Designing a minibinder against a Rosaceae polyphenol oxidase

The binder covered a surface of strands and adjoining loops on a chloroplastic-like polyphenol oxidase from Rosaceae, where nonpolar side chains and exposed backbone lay among charged residues. All structures and outcomes described here were computed, not measured.

Target sequence: MSETPPAFGESEAYAAAESTSKKVVELTEFPITMDSVISVTVPRPKKCRTKEEKEEEEEVLAIQGIEFVADELVKFDVHVNDDEDDLSRPDNSEFAGSFVYLPHRRKTVTTSLRLGITDLLDDLGADEDDSIKVTLVPKCVKRPVTIGKLKIEFLK

Starting binder, 82 residues: GRLSRREREYELLRRIFDKVKEEAKTPEEAFELFIEYLDEEHNPEYKQQVERMLKDWREDGGKESRQKIIDQLELFIELIRQ

Computed backbone of the complex, before any changes:
Amino acid sequence: MSETPPAFGESEAYAAAESTSKKVVELTEFPITMDSVISVTVPRPKKCRTKEEKEEEEEVLAIQGIEFVADELVKFDVHVNDDEDDLSRPDNSEFAGSFVYLPHRRKTVTTSLRLGITDLLDDLGADEDDSIKVTLVPKCVKRPVTIGKLKIEFLK
Amino acid sequence: GRLSRREREYELLRRIFDKVKEEAKTPEEAFELFIEYLDEEHNPEYKQQVERMLKDWREDGGKESRQKIIDQLELFIELIRQ
């Protein structure tokens, strides 16, 4: 990475503007380009797990097929069950994690993000729900970023 | 008051970073120690992301200095804070 970042292969403010609106989509619409704040309902494989089950396997939100040209910083946040009226809401209770990819080479990369959400769902009071709402919030996205799919799984 | 979830994650990452900065003697060791500490803390999301940084560094020929890697790791955790 050059220390002088200026004009190299720069893309204009493609989706660099923060999202101005929230777009609610269905899982069937993926793969999708994240050009705004995107919200989608994701089913859980099992709810109300016992303490022992939660200790043996982590509930994981898997965001797969994250694809972009990796010559610019890519940053987005992931929230669970955010409130539509709370666009300025503190991100404490809903924040599931961040994706941060530092500028590298002008090369298309495909990667993933796995977020442990067991404790988060307990904190949100959502452990008894069959599904959760996942919101992707672009924070610094100067290149098109495609999200391939989302799912929840249990990992040991 | 209580720290937010984002603030708690940052404090964890900062503690790990400070240990890595003190202990790592090579660029590769800086990545590997960070990954090891994230694994001990059961933090798969940031562990995966640092593993990706190490893979990229190796594919680029592994030429950057220890200090450069330390600076990159610090930038990474600061960006997560924001």

The binder's first helix sat by target F95, its third ran along target S98 to Y101 and T111 to L115, and its fourth covered target L73, V100 and L102. Every change was made to the working design, the best binder up to that point, and judged against it.

Trial 1 changed E to A at position 45, where the third-helix glutamate had rested against target L115. In this variant, the predicted interaction was strengthened, and it became the working design. Binder A45 formed a backbone-to-backbone hydrogen bond with target R114, while binder R5 gained a salt bridge to target D123. Removing a charge from beside a leucine probably helped.

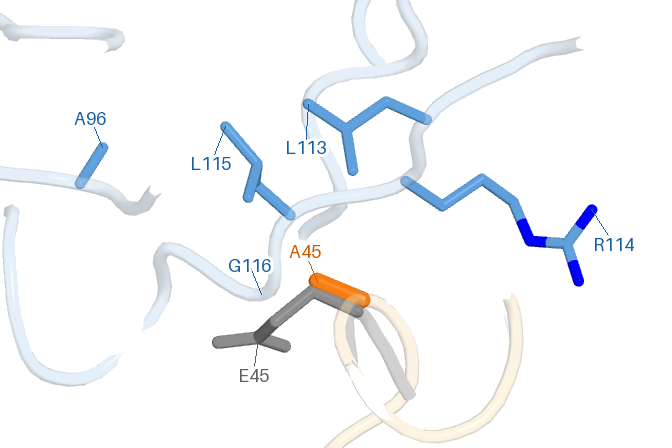
E to A at position 45, with the old side chain gray, the new one orange, and target residues including R114 and L115 blue. Dashes in these pictures mark polar contacts in a single prediction; the text follows the consensus of the predictions, so the two can differ.

Trial 2 changed Q to V at position 49 and Q to E at position 82. Binder Q49 had hydrogen-bonded to the backbone of target S98 and V100, while terminal Q82 grazed target K75 and K139. Relative to the working design, the pair seemed to strongly disfavor modelled complex formation. The valine touched target F99 and Y101, and E82 only grazed K75. Valine's side chain cannot hydrogen-bond, the likeliest source of the loss.

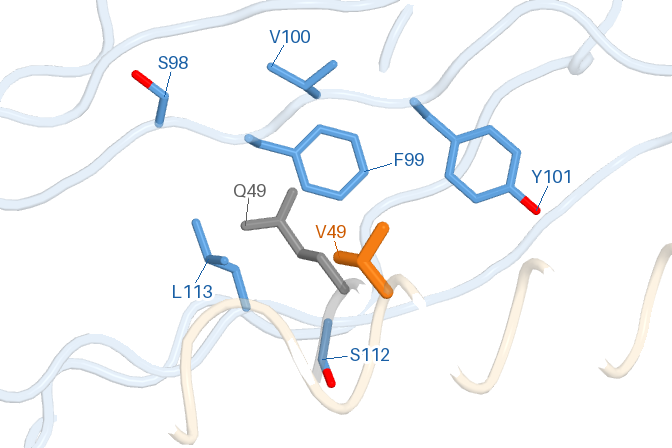
Q to V at position 49, with target S98, F99, V100 and Y101.

Trial 3 changed R to W at position 6 and L to M at position 75. Binder R6 had lain against target F95 and formed a salt bridge with D77, despite the nearby positive charge of target K75. Binder L75 had touched target L102. In simulations, the variant was predicted to bind far less favorably than the working design. Both replacements kept the nonpolar contacts, so the missing salt bridge was the natural suspect.

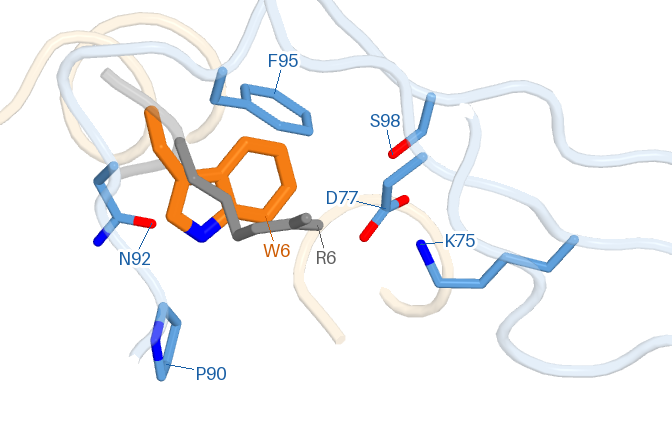
R to W at position 6, with target K75, D77 and F95.

Trial 4 changed A to Q at position 45 and R to Q at position 52. Binder A45 had bonded to target R114, and R52 had lain against target Y101. With both introduced, predicted binding declined. Q45 traded the backbone bond for contact with target L115, and Q52 hydrogen-bonded to target T111 but left Y101. Arginine's long, flat-ended side chain may have suited that ring better.

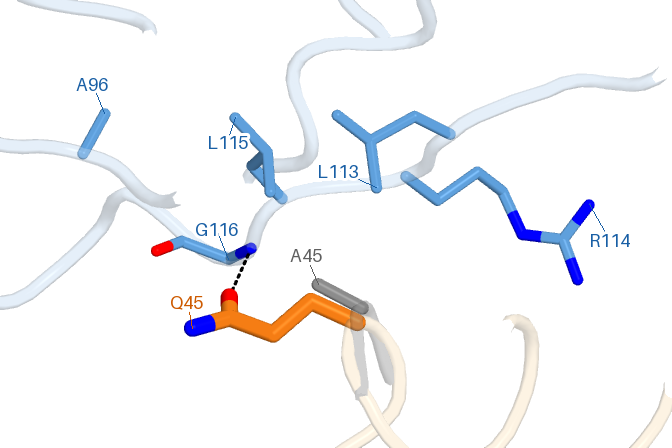
A to Q at position 45, with target L113, R114 and L115.

Trial 5 changed A to Q at position 45, the site bonded to target R114, and W to F at position 57, which had no lasting target contact. The predicted interaction was preserved, and the working design stayed. Q45 again exchanged its bond for target L115, and F57 made no lasting contact either. This suggested that an uncharged residue sufficed at 45, and that position 52 had caused the previous decline.

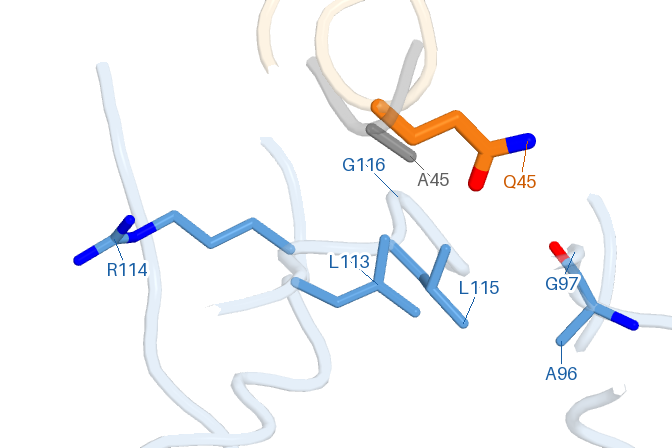
A to Q at position 45, with target G97, R114 and L115.

Trial 6 changed S to K at position 4 and E to Y at position 9. Binder S4, in a loop, had touched target D91, and first-helix E9 had skimmed target F95 to G97. The pair seemed to disfavor complex formation in the model. Y9 settled against target F95, while K4 left D91 and only brushed N92. These contacts did not clearly explain the decline.

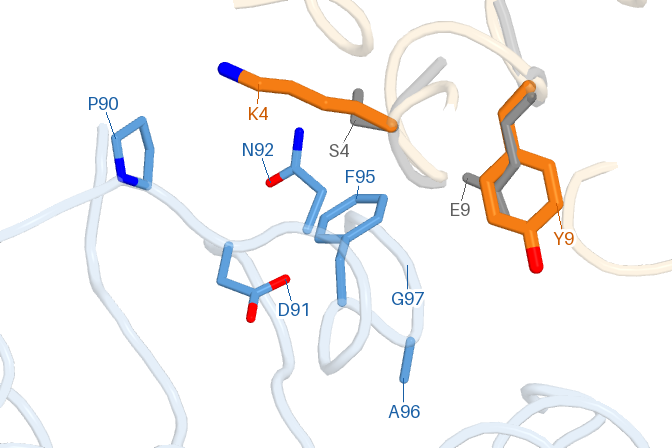
E to Y at position 9 and S to K at position 4, with target D91, N92 and F95.

Trial 7 changed R to W at position 52, which had touched target Y101, and L to K at position 79. Binder L79 had covered target L73 and V100, with its backbone bonded to K75. The variant was predicted to bind less favorably than the working design. W52 kept Y101 and added target T111, and K79 kept the leucine's contacts, but binder Y46 and Q48 lost bonds to target backbone. Tryptophan's bulk may have shifted the helix, or lysine may have been unwelcome beside target K75.

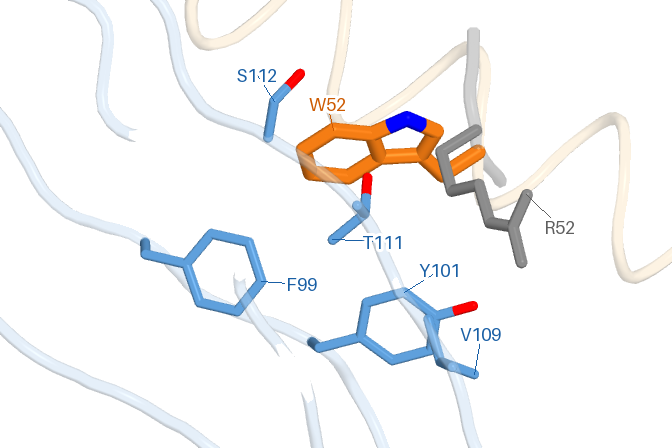
R to W at position 52, with target F99, Y101 and T111.

Trial 8 changed R to T at position 6 and R to Y at position 8. Binder R6 had held target D77 and F95, whereas R8 had no persistent target contact. With these changes, predicted binding fell sharply. T6 only skimmed target N92 and F95, and Y8 found no steady partner. Threonine was presumably too short, and lacked the charge, to replace arginine.

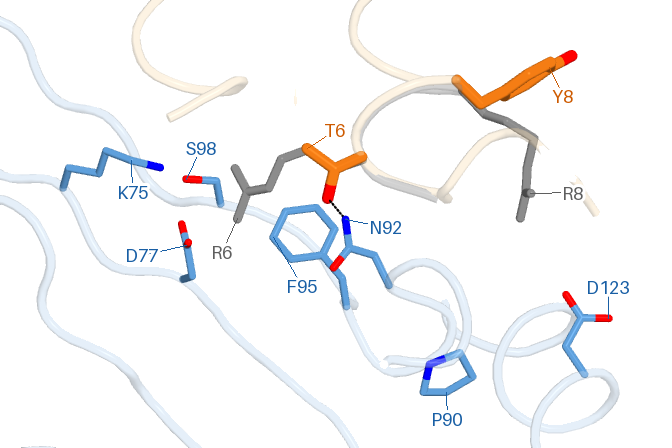
R to T at position 6 and R to Y at position 8, with target D77, N92 and F95.

Trial 9 changed R to H at position 6, the partner of target D77 and F95, and Y to W at position 46, which had hydrogen-bonded to the backbone of target S98. The predicted interaction was greatly weakened. H6 kept F95 without the salt bridge, and W46 touched S98 without bonding to it. Either lost polar link could have contributed.

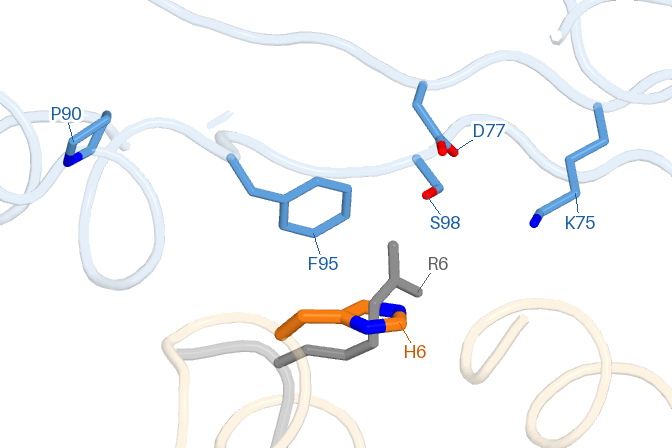
R to H at position 6, with target D77, F95 and S98.

Trial 10 changed E to D at position 9 and I to V at position 80. Binder E9 had grazed target F95 to G97, and I80 had rested on target S98 and V100. The pair seemed to favor modelled complex formation and was carried into the working design. Both shorter side chains made only glancing contact, while binder R5 gained contact with target F95. The reason for the improvement was unclear, and neither change was tested alone.

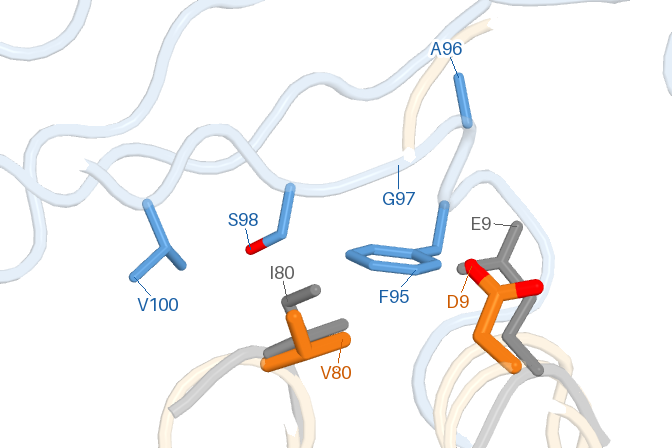
I to V at position 80 and E to D at position 9, with target F95, G97, S98 and V100.

Trial 11 changed L to M at position 75 and L to Y at position 79. The first leucine had touched target L102, and the second target L73, V100 and K75. In simulations, the variant was predicted to bind about as favorably as the working design, which was retained. M75 kept L102, and Y79 added L102 to its predecessor's contacts. This patch apparently accepted varied shapes, and the tolerance of methionine pointed to position 6 as the problem in trial 3.

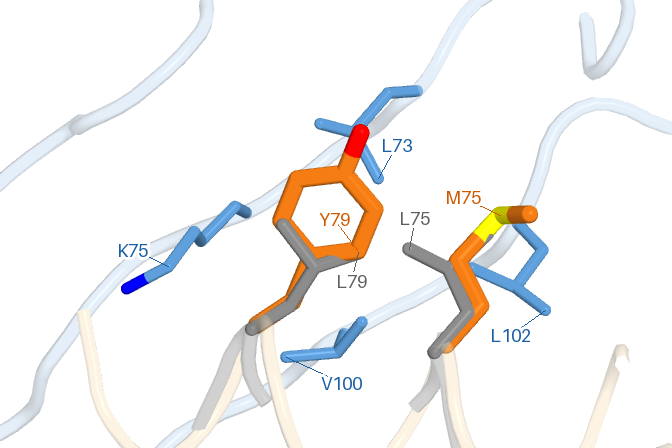
L to Y at position 79 and L to M at position 75, with target L73, K75, V100 and L102.

Trial 12 changed R to A at position 5 and P to K at position 44. Binder R5 had touched target S93, F95 and L120, bonding to the F95 backbone and pairing with D123. Third-helix P44 had just brushed target R114 and G116. Predicted binding held steady, and neither change was kept. A5 retained only F95, while K44 reached target V60 and L155. Either R5 mattered little or the new contacts offset its loss.

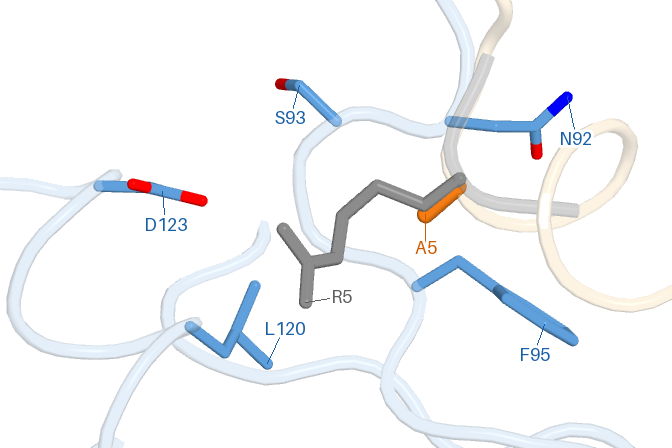
R to A at position 5, with target S93, F95, L120 and D123.

Trial 13 changed R to F at position 6, which had engaged target D77, N92 and F95, and L to Y at position 75, which had touched target L102. The predicted interaction was much weakened. F6 lay against target P90, D91 and F95, Y75 kept L102, and binder Y46 lost its bond to target S98. Once more, ring contacts apparently could not replace the salt bridge.

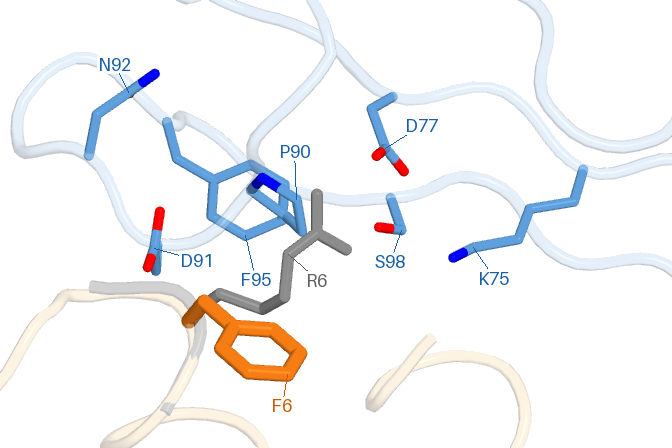
R to F at position 6, with target D77, P90, D91 and F95.

Trial 14 changed P to I at position 44 and V to I at position 80. Binder P44 had lightly touched target R114 and G116, and V80 target S98 and V100. The pair seemed to favor complex formation in the model and joined the working design. I44 rested against target E58 and R114, the restored I80 against V100, and binder R52 gained target F99. Larger nonpolar side chains probably filled space at both sites, though their shares could not be separated.

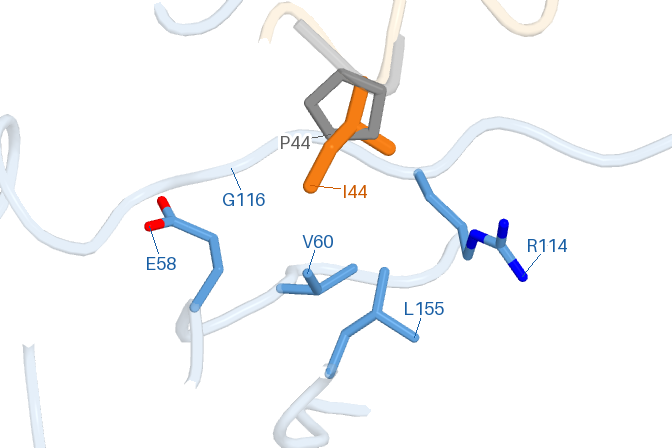
P to I at position 44, with target E58, V60 and R114.

Trial 15 changed L to E at position 79, where leucine had covered target L73 and V100 and bonded through its backbone to K75. The variant was predicted to bind about as favorably as the working design and was not adopted. Glutamate kept those contacts and added a salt bridge to target K75. The cost of placing a charge beside nonpolar residues may have cancelled that gain.

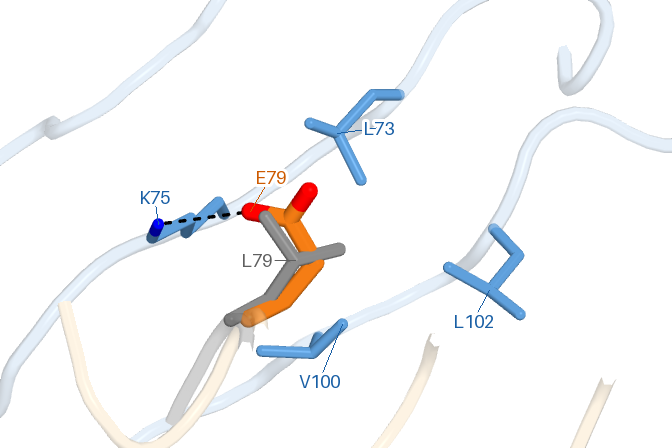
L to E at position 79, with target L73, K75 and V100.

Trial 16 changed Q to L at position 48 and D to N at position 56. Binder Q48 had hydrogen-bonded to target S112 and R114, while D56 had bonded to target Y101 and touched H104. Predicted binding held steady, so the working design stood. L48 lost the bonds but lay against R114, and N56 kept the aspartate's contacts. Neither those bonds nor the charge at 56 appeared essential.

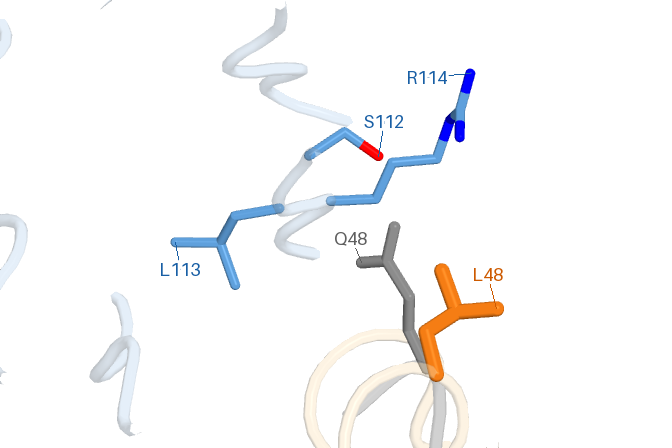
Q to L at position 48, with target S112, L113 and R114.

The best design overall came from trial 14. It differed from the start by E to D at position 9, P to I at position 44 and E to A at position 45, and was predicted to bind far better, with a confidently modelled interface.

Final binder: GRLSRRERDYELLRRIFDKVKEEAKTPEEAFELFIEYLDEEHNIAYKQQVERMLKDWREDGGKESRQKIIDQLELFIELIRQ

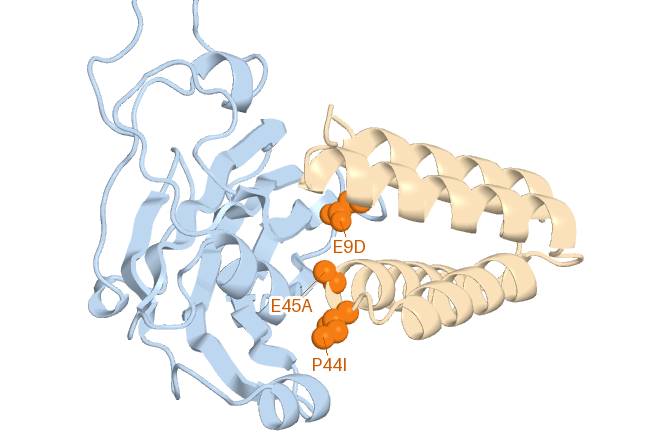
The whole final complex, with the target pale blue, the binder pale orange and side chains differing from the start as orange spheres.

Against this target, the predictions favored arginine at binder position 6, reaching target D77 across F95. Every variant lacking it fared far worse, although each carried a second change. They also favored, again from paired changes, Q49 and Y46 as hydrogen-bond partners for the target backbone at S98 and V100, and R52 against target Y101. A small, uncharged residue suited position 45, and isoleucine at 44 and aspartate at 9 each accompanied a gain.

Binder positions 75, 76, 79 and 80 covered the target's L73, V100 and L102 patch with nonpolar side chains, though 79 also accepted tyrosine or glutamate. Position 48 tolerated leucine, and 56 asparagine. Binder F76, and D60 with its links to target H104 and R105, went untested. The predictions argued against glutamate at 45 and against trading the polar links at 6, 46 and 49 for nonpolar contact alone.